# Reading the interface of a minibinder, swap by swap

The starting design is an 89-residue minibinder that lays its first helix across the beta strands of its target, a pyridoxamine 5'-phosphate oxidase N-terminal domain-containing protein from Microbacterium. All structures and binding effects described here come from computation, not measurement.

Target sequence: MTIDASDRAAVAHFVRVCGSGVVATVGRDGAPQVAHIALTATDEGVLVFDAASDSREARSIRERPHVAVAVTGADTSVQLEGRARITRDEERWRLGEACSERFPGSRALDAGFEIIAVDVHGVRIHDASEHPPRVIDAAWT

Starting design: SVLEIILEASDSLEEIAYKASKAASIVKLAQRLGMDASAELTKDGKIRLTFSGSLSKEMMEKFLAYQIALLKRRGIDAIMREREPRRRQ

Structure prediction before any mutation:
């Protein structure tokens, strides 16, 4: 399946189908950190995941919101770059419901957890379904 | 025995996320095959995958060699390494 990197809904669908990925964040000393996460997305391409409020990734995001996310399927990998934010109030509730719909048994709305949104500004797709593999970039503005 | 795959360091956050995503997929597959597997980002920016468990050393080596070949096709340089088991004490 070929994904149009400029099509936010198609990329979001791929993310939802995969259901997990890796988030890379920047720690206080500038060192990168990675965490494997359960991950979904809105139809507009906003990435959504939860993390414990005291997790390394939540702490890093509060100080340094630039993140990268990678989502890997069988023949396709999608890299997303953007800015993460801790959601609050109505947005937290709405995005937390999206998490609960995708992941039955999710604790995302429990006390002590943050619902984190990523506003994506760049996408790179690695498509290895054919030879040679293709790499496609898109800016999301 | 304990076998490792070492992925070379990256300077960009995007490449680190990508390599870590591939590492996570390999770990999940290894676990489904009955191995103890994990991955970590090292202080020098490499990703170390570690494998041990019920498979014979020969079977684990074949699995790792195949995964390294797949990583190379994706532009990810990786090597296999054997680690001595730590003595108990």
């Amino acid at each position: 399946m070929t994904i149009d990197a400029s099509d936010r809904a198609a990329v979001a669908h791929f993310v939802r189908v995969c259901g997990s990925g890796v988030v890379a964040t920047v720690g206080r000393d500038g060192a990168p950190q990675v965490a494997h996460i359960a991950l979904t997305a809105t139809d507009e391409g906003v990435l959504v995941f939860d993390a414990a409020s005291d997790s390394r990734e939540a702490r890093s995001i509060r100080e340094r919101p630039h993140v990268a996310v990678a989502v890997t399927g069988a023949d396709t990998s999608v890299q997303l770059e953007g800015r993460a934010r801790i959601t609050r109030d109505e947005e937290r509730w709405r995005l937390g419901e999206a998490c609960s719909e995708r992941f039955p048994g999710s604790r995302a709305l429990d006390a002590g957890f943050e619902i984190i949104a990523v506003d994506v500004h760049g996408v790179r797709i690695h498509d290895a379904s054919e030879h040679p593999p293709r790499v496609i970039d898109a800016a999301w503005t | 025995s304990v076998l490792e795959i070492i992925l070379e360091a990256s300077d960009s956050l995007e490449e680190i996320a990508y390599k870590a995503s591939k590492a996570a997929s390999i770990v999940k597959l290894a676990q489904r095959l009955g191995m103890d597997a994990s991955a970590e980002l090292t202080k020098d920016g490499k990703i170390r995958l570690t494998f041990s468990g019920s498979l014979s050393k020969e079977m684990m080596e074949k699995f790792l060699a195949y995964q390294i070949a797949l990583l190379k096709r994706r532009g990810i340089d990786a090597i296999m390494r054997e680690r001595e088991p730590r003595r108990r004490q």

Along that helix, binder L13, I16, A17 and A20 face a largely nonpolar surface that includes target V22, P32, V34 and A68. Binder E14, Y18, S21 and K22 meet a more polar stretch around target T72, S77 and Q79. The binder's second strand contributes L41, and its second helix contributes R74. Each variant is made from, and compared with, the current lead, meaning the best design so far.

1. If Y18→T were adopted, would it be worth keeping? No, predicted binding declines sharply. Binder Y18 rests against target S77, Q79 and H126, and with threonine there the binder has no reliable placement. A short, branched side chain probably cannot span the surface that the ring covers.

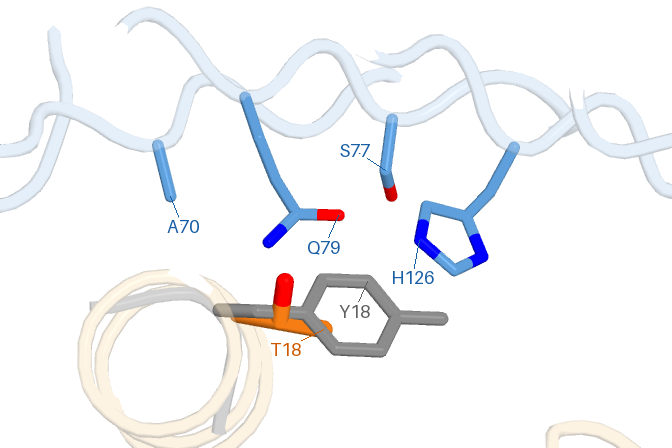
Y18→T is overlaid on the earlier pose, with the old side chain gray, the new one orange, and target A70, S77, Q79 and H126 blue. Each close-up shows one of several predicted models, with close polar atoms joined by dashes; a bond that most other predictions lack is treated as absent in the text.

2. Is A20→L a gain, a loss or a wash? A large predicted loss. Binder A20 sits against target V22 and V34, and the leucine variant finds no convincing fit. Leucine suits valines chemically, so the likely trouble is size: extra bulk would hold the helix off the sheet.

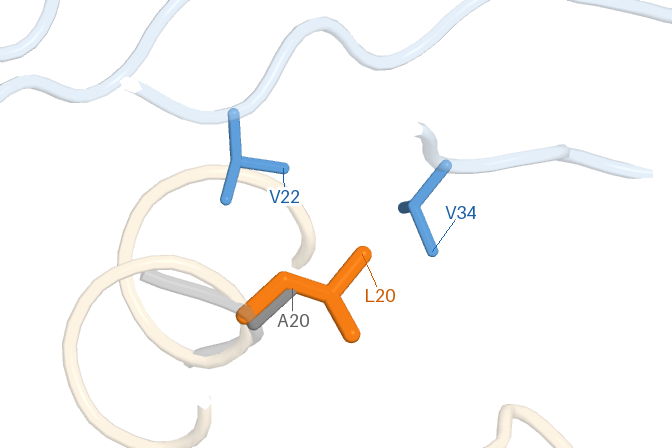
A20→L is laid onto the earlier pose beside target V22 and V34.

3. What is the call on L13→F: keep, cut or indifferent? Cut; computed binding worsens greatly. Binder L13 nestles among target A24, T25, V26, P32, H66, V67 and A68. Phenylalanine leaves the docking uncertain, which suggests that a rigid ring is the wrong shape for this pocket despite being nonpolar.

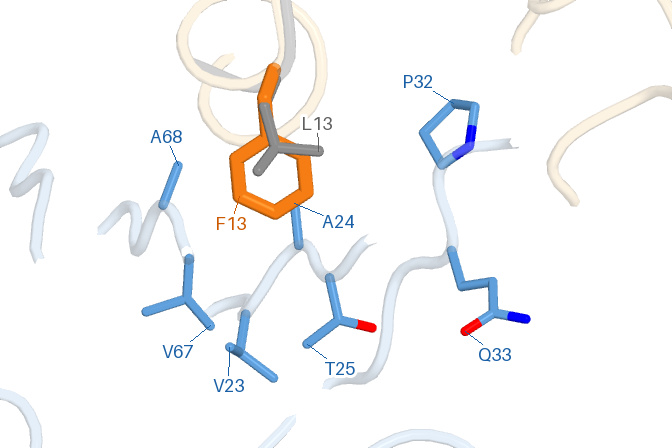
L13→F is overlaid on the earlier pose among target A24, T25, P32, V67 and A68.

4. Does the S21→Y variant outperform the current lead? No, it is predicted to underperform by a wide margin. Binder S21 touches target V22 and A70 and hydrogen-bonds to T72, whereas tyrosine yields no dependable complex. It retains a hydroxyl, but on a ring that is probably too large for the space.

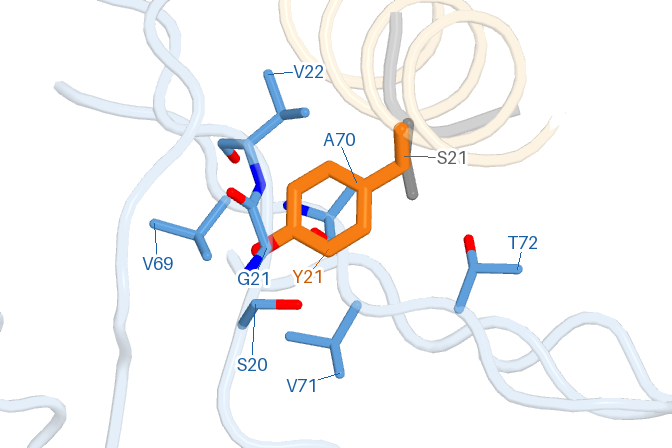
S21→Y is set on the earlier pose near target S20, V22, A70 and T72.

5. Would L13→A be worth keeping? No, modelled binding falls steeply. Alanine lacks the branch that binder L13 extends toward target V26, P32 and V67, and no clear binding mode remains. Since phenylalanine also fares badly, this pocket appears to need filling with a side chain of about leucine's size.

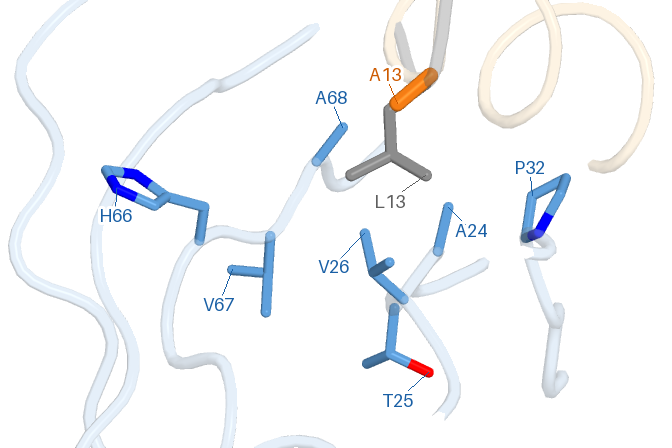
L13→A is overlaid on the earlier pose with target A24, V26, P32, H66 and V67.

6. How does K28→H/L41→E come out: gain, loss or wash? A heavy loss in predicted binding. Binder K28, on the first helix, has no steady partner in this lead, while L41 lies against target P32, Q33 and V34. The variant cannot be placed with confidence. A charge against that mostly nonpolar patch is the likelier cause, though neither swap is tested alone.

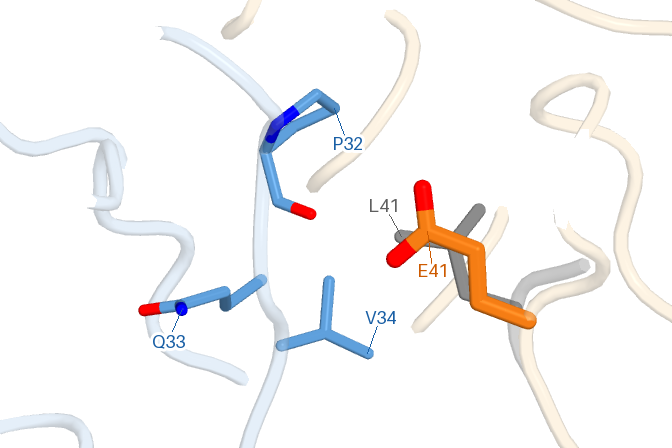
L41→E is laid onto the earlier pose next to target P32, Q33 and V34.

7. Should E14→H/A17→L be kept, cut or treated with indifference? Cut; expected binding is far worse. Binder E14 makes a backbone hydrogen bond to target Q79 and lies near the like charge of E81, while binder A17 touches target A68. No settled complex emerges with the swaps. Leucine may overfill a close contact, but histidine could share the blame.

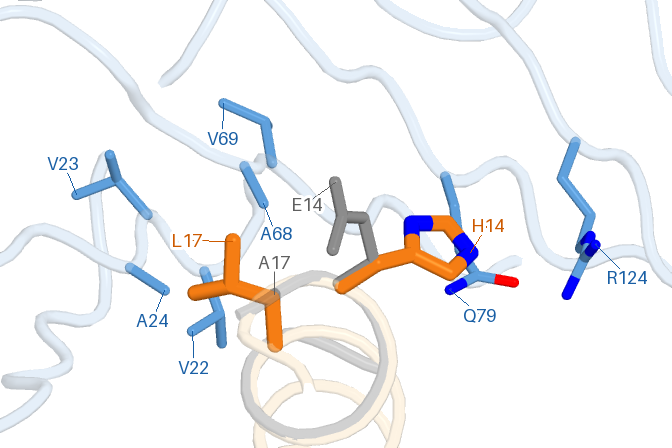
E14→H/A17→L is overlaid on the earlier pose near target V22, A68, Q79 and R124.

8. Is it fair to say that K22→H beats the current lead? Yes, it is predicted to bind far better, and it becomes the lead. Like the lysine, binder H22 touches target T72 and hydrogen-bonds to S77, so its own contacts do not explain the gain. New hydrogen bonds appear elsewhere: binder Y18 to target H126, and binder R73 and R74 to the backbone of target A128 and A74, respectively. The less flexible, mostly neutral histidine may help the whole binder settle.

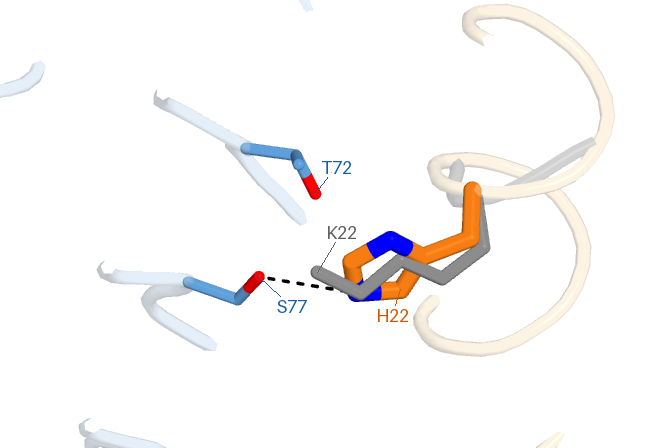
K22→H is shown with target T72 and S77.

9. If Y18→K/S25→E were adopted, would it be worth keeping? No, computed binding drops severely. Binder Y18 now both covers and hydrogen-bonds to target H126, while binder S25, farther along the helix, only grazes target T72. The variant has no trustworthy placement. Losing the ring is a plausible cause, as with threonine, although the added glutamate may also matter.

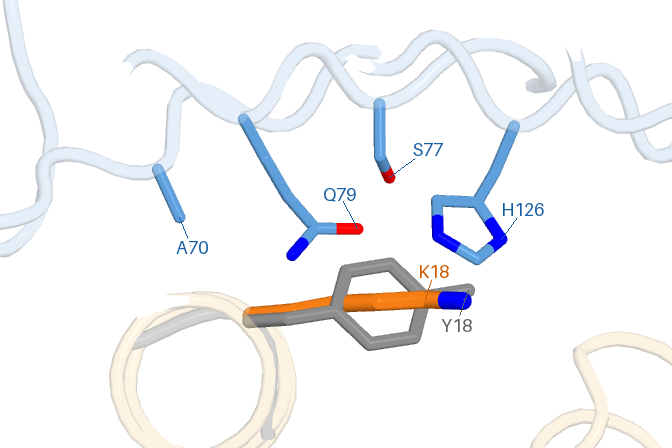
Y18→K is set on the earlier pose beside target A70, S77, Q79 and H126.

10. Gain, loss or wash for E14→S? A predicted gain, and S14 joins H22 in the current lead. Binder E14 holds a negative charge near target E81. Serine still touches E81 and keeps the backbone hydrogen bond to target Q79, while adding a side-chain bond to that glutamine. Either relief of repulsion or the new bond could account for the improvement.

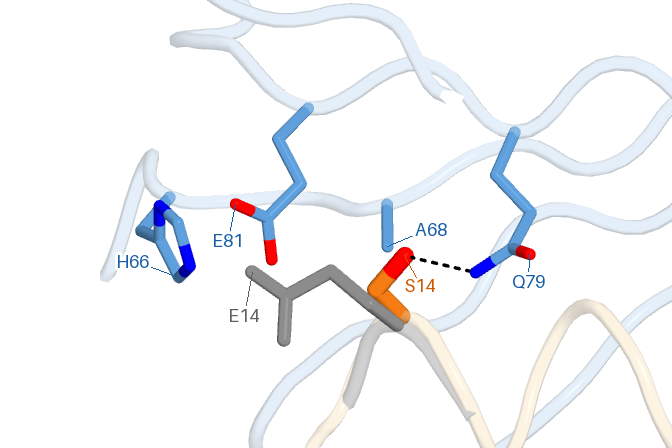
E14→S is shown with target H66, A68, Q79 and E81.

11. What is the call on L13→K/S14→E: keep, cut or indifferent? Cut; modelled binding is much poorer. Lysine brings a charge to the pocket around target V26 and V67, and glutamate returns a like charge beside target E81. The docking becomes uncertain. Earlier leads dock well with E14, so burying lysine is probably the greater cost.

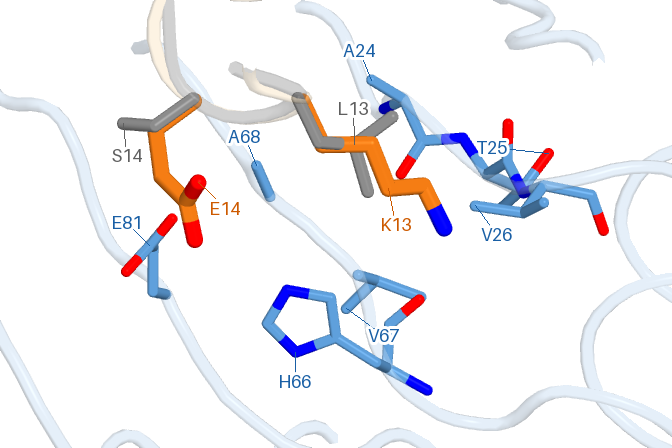
L13→K/S14→E is overlaid on the earlier pose with target A24, V26, V67 and E81.

12. Does A17→G/R73→H outperform the current lead? No, its predicted binding falls far short. In the lead, binder A17 touches target A68 and V69, and binder R73, on the second helix, hydrogen-bonds to target H131 and the backbone of A128 and E130. No credible arrangement survives the swaps, and this pair alone cannot show which is responsible.

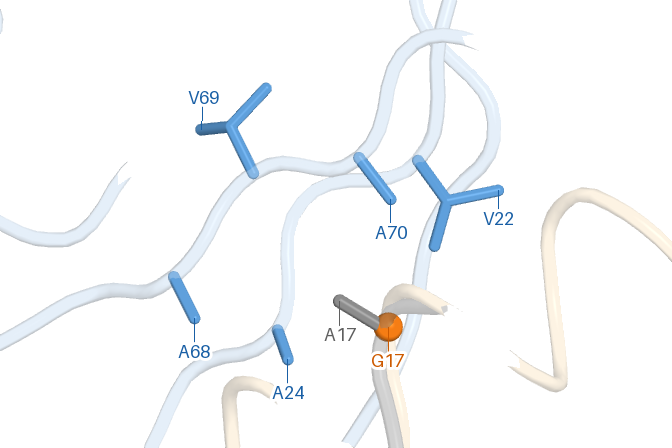
A17→G is laid onto the earlier pose near target V22, A24, A68, V69 and A70.

13. Would A17→G be worth keeping by itself? No, predicted binding again declines sharply. The binder loses its defined placement even with R73 intact, so glycine is enough to do the damage. It removes the methyl group that meets target A68 and V69, and its flexibility may also loosen the helix.

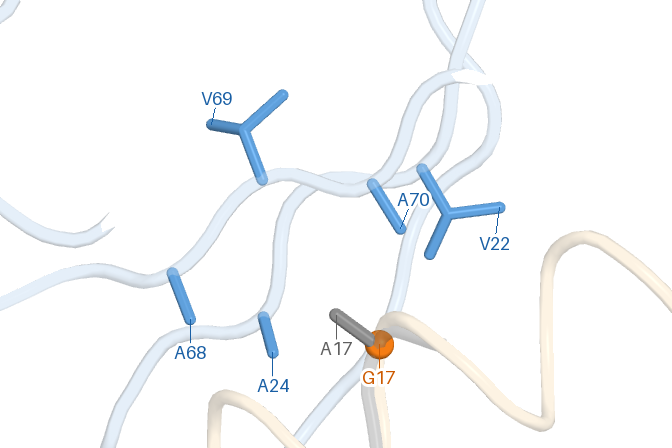
A17→G alone is overlaid on the earlier pose with target A68, V69 and their neighbors.

14. Is A24→V/L70→R a gain, a loss or a wash? A computed gain, and both swaps enter the current lead. On the first helix, binder A24 only brushes target H36, whereas valine sits against it. On the second, binder L70 has no lasting contact, whereas arginine hydrogen-bonds to the backbone of target A74. Both plausibly extend the interface, but the credit cannot be divided.

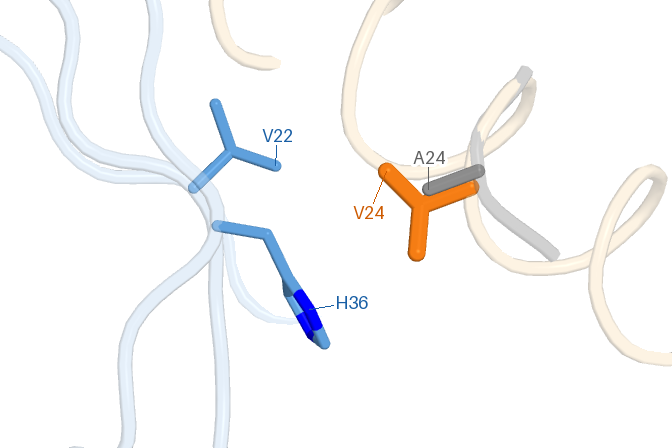
Binder A24→V is shown with target V22 and H36.

15. Keep, cut or indifferent for Y18→Q/S21→I? Cut; predicted binding worsens. Binder Q18 still touches target Q79 but gives up S77 and H126. Binder I21 spreads across target G21, V22, A70, V71 and T72, yet cannot make serine's hydrogen bond to T72. Also lost are the lead's salt bridge from binder E15 to target R124 and its hydrogen bonds from binder H22 to target S77 and binder K28 to target H36. Broader nonpolar contact apparently does not repay these losses.

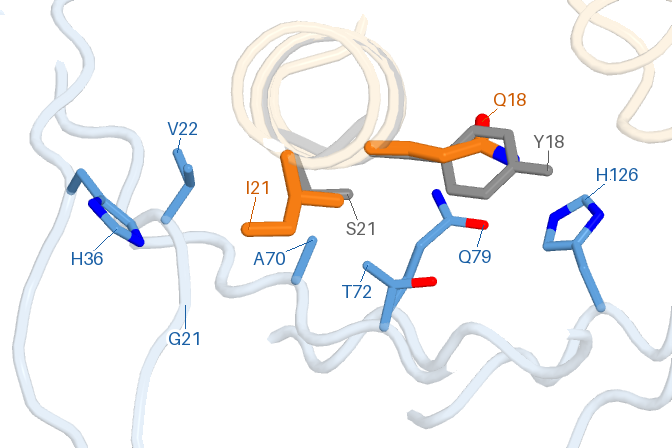
Y18→Q/S21→I is shown with target V22, A70, T72, Q79 and H126.

16. Is it fair to say that L13→E/S14→E beats the current lead? No, it is expected to bind far worse. The swaps put an acid in the pocket around target V26, P32 and V67 and another beside target E81, leaving no well-defined complex. Together with the lysine variant, this suggests that the pocket rejects either charge, though both variants also carry E14.

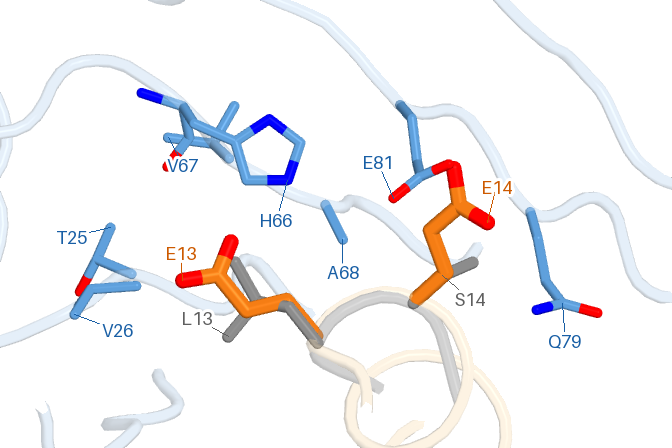
L13→E/S14→E is set on the earlier pose near target V26, V67, Q79 and E81.

17. If S14→A were adopted, would it be worth keeping? Not especially; predicted binding barely changes, and the lead retains serine. Binder A14 keeps the backbone hydrogen bond to target Q79 and the contact with E81. The side-chain bond to Q79 disappears, as does the salt bridge from binder E15 to target R124, at little apparent cost. Serine's advantage therefore probably comes mostly from removing glutamate.

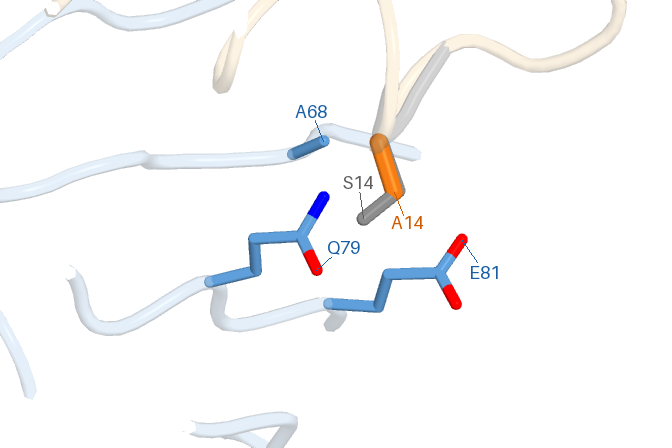
S14→A is shown with target A68, Q79 and E81.

18. How does S14→E/R73→Y come out: gain, loss or wash? A modelled loss. Binder R73 only skims target H131 and P133 in this lead, while tyrosine lies against A128 and P133 and hydrogen-bonds to H131 and the E130 backbone. However, binder E14 again faces the like charge of target E81, and binder E15, A17 and R70 lose their links to target R124, V69 and A74, respectively. Glutamate is the likely liability, given its earlier showing; tyrosine's own effect is unknown.

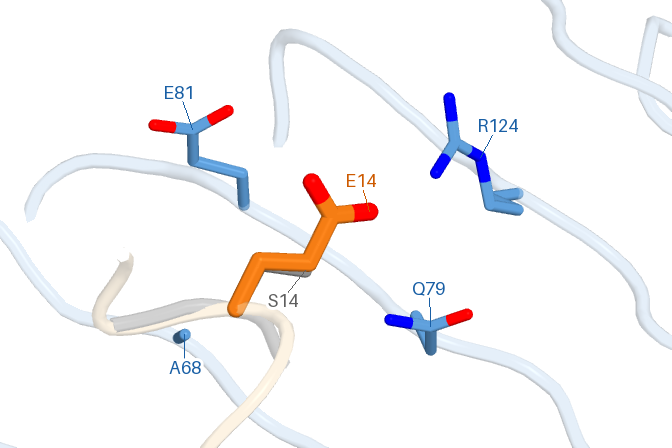
S14→E is shown with target A68, Q79, E81 and R124.

19. What is the call on K28→P: keep, cut or indifferent? Cut; computed binding worsens. Binder K28 hydrogen-bonds to target H36, and proline makes no steady contact. The hydrogen bonds from binder Y18 to target H126 and binder R70 to target A74 vanish too. Proline lacks the backbone amide hydrogen a helix relies on, so a distorted helix may explain these distant effects.

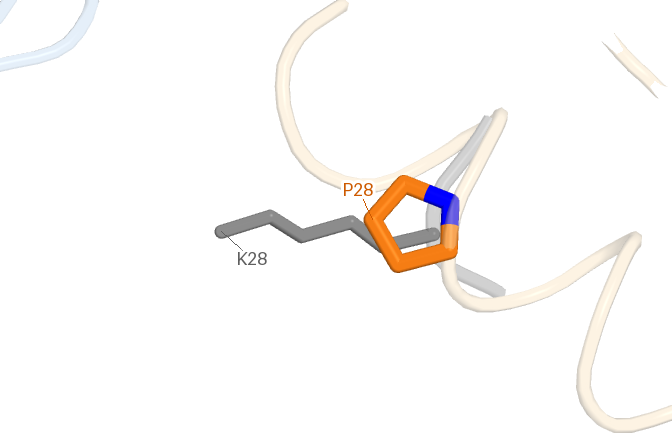
K28→P is shown with the old binder laid onto the new pose.

The best design overall is variant 14, which carries E14→S/K22→H/A24→V/L70→R. It is predicted to bind far better than the start, with a confidently modelled interface.

Final design: SVLEIILEASDSLSEIAYKASHAVSIVKLAQRLGMDASAELTKDGKIRLTFSGSLSKEMMEKFLAYQIARLKRRGIDAIMREREPRRRQ

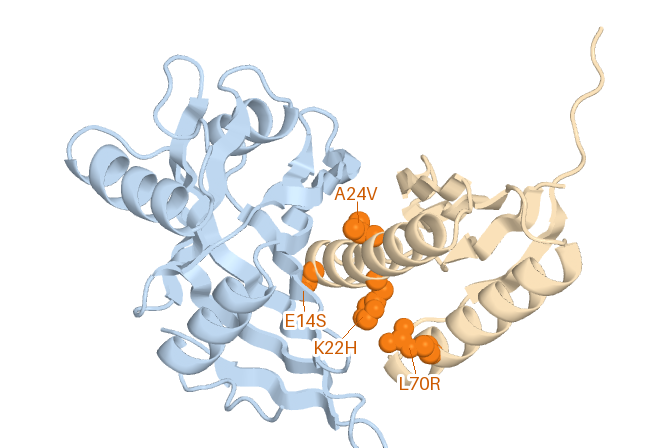
The final complex shows the target in pale blue and the binder in pale orange, with side chains that differ from the start as orange spheres.

For this target, the predictions favor an unbroken helix lying close against the sheet, with side chains matched to the available space. Binder position 13 does best with leucine in the pocket around target V26, P32 and V67. Positions 17 and 20 favor alanine, and binder I16 and L41 add nonpolar cover around target P32.

On the polar side, the predictions favor binder Y18 across target S77, Q79 and H126, binder S21 bonded to target T72, and binder H22 bonded to target S77. Position 14 suits a small, neutral residue, either serine or alanine. At the edges, binder V24 and R70 help as a pair, and binder K28 reaches target H36.

The predictions argue against added bulk at binder positions 20 and 21, glycine at 17, shrinking or enlarging L13, losing the ring at 18, an acid beside target E81, and proline at 28. Paired swaps suggest, less firmly, also avoiding charge at 13 or 41 and a large side chain at 17.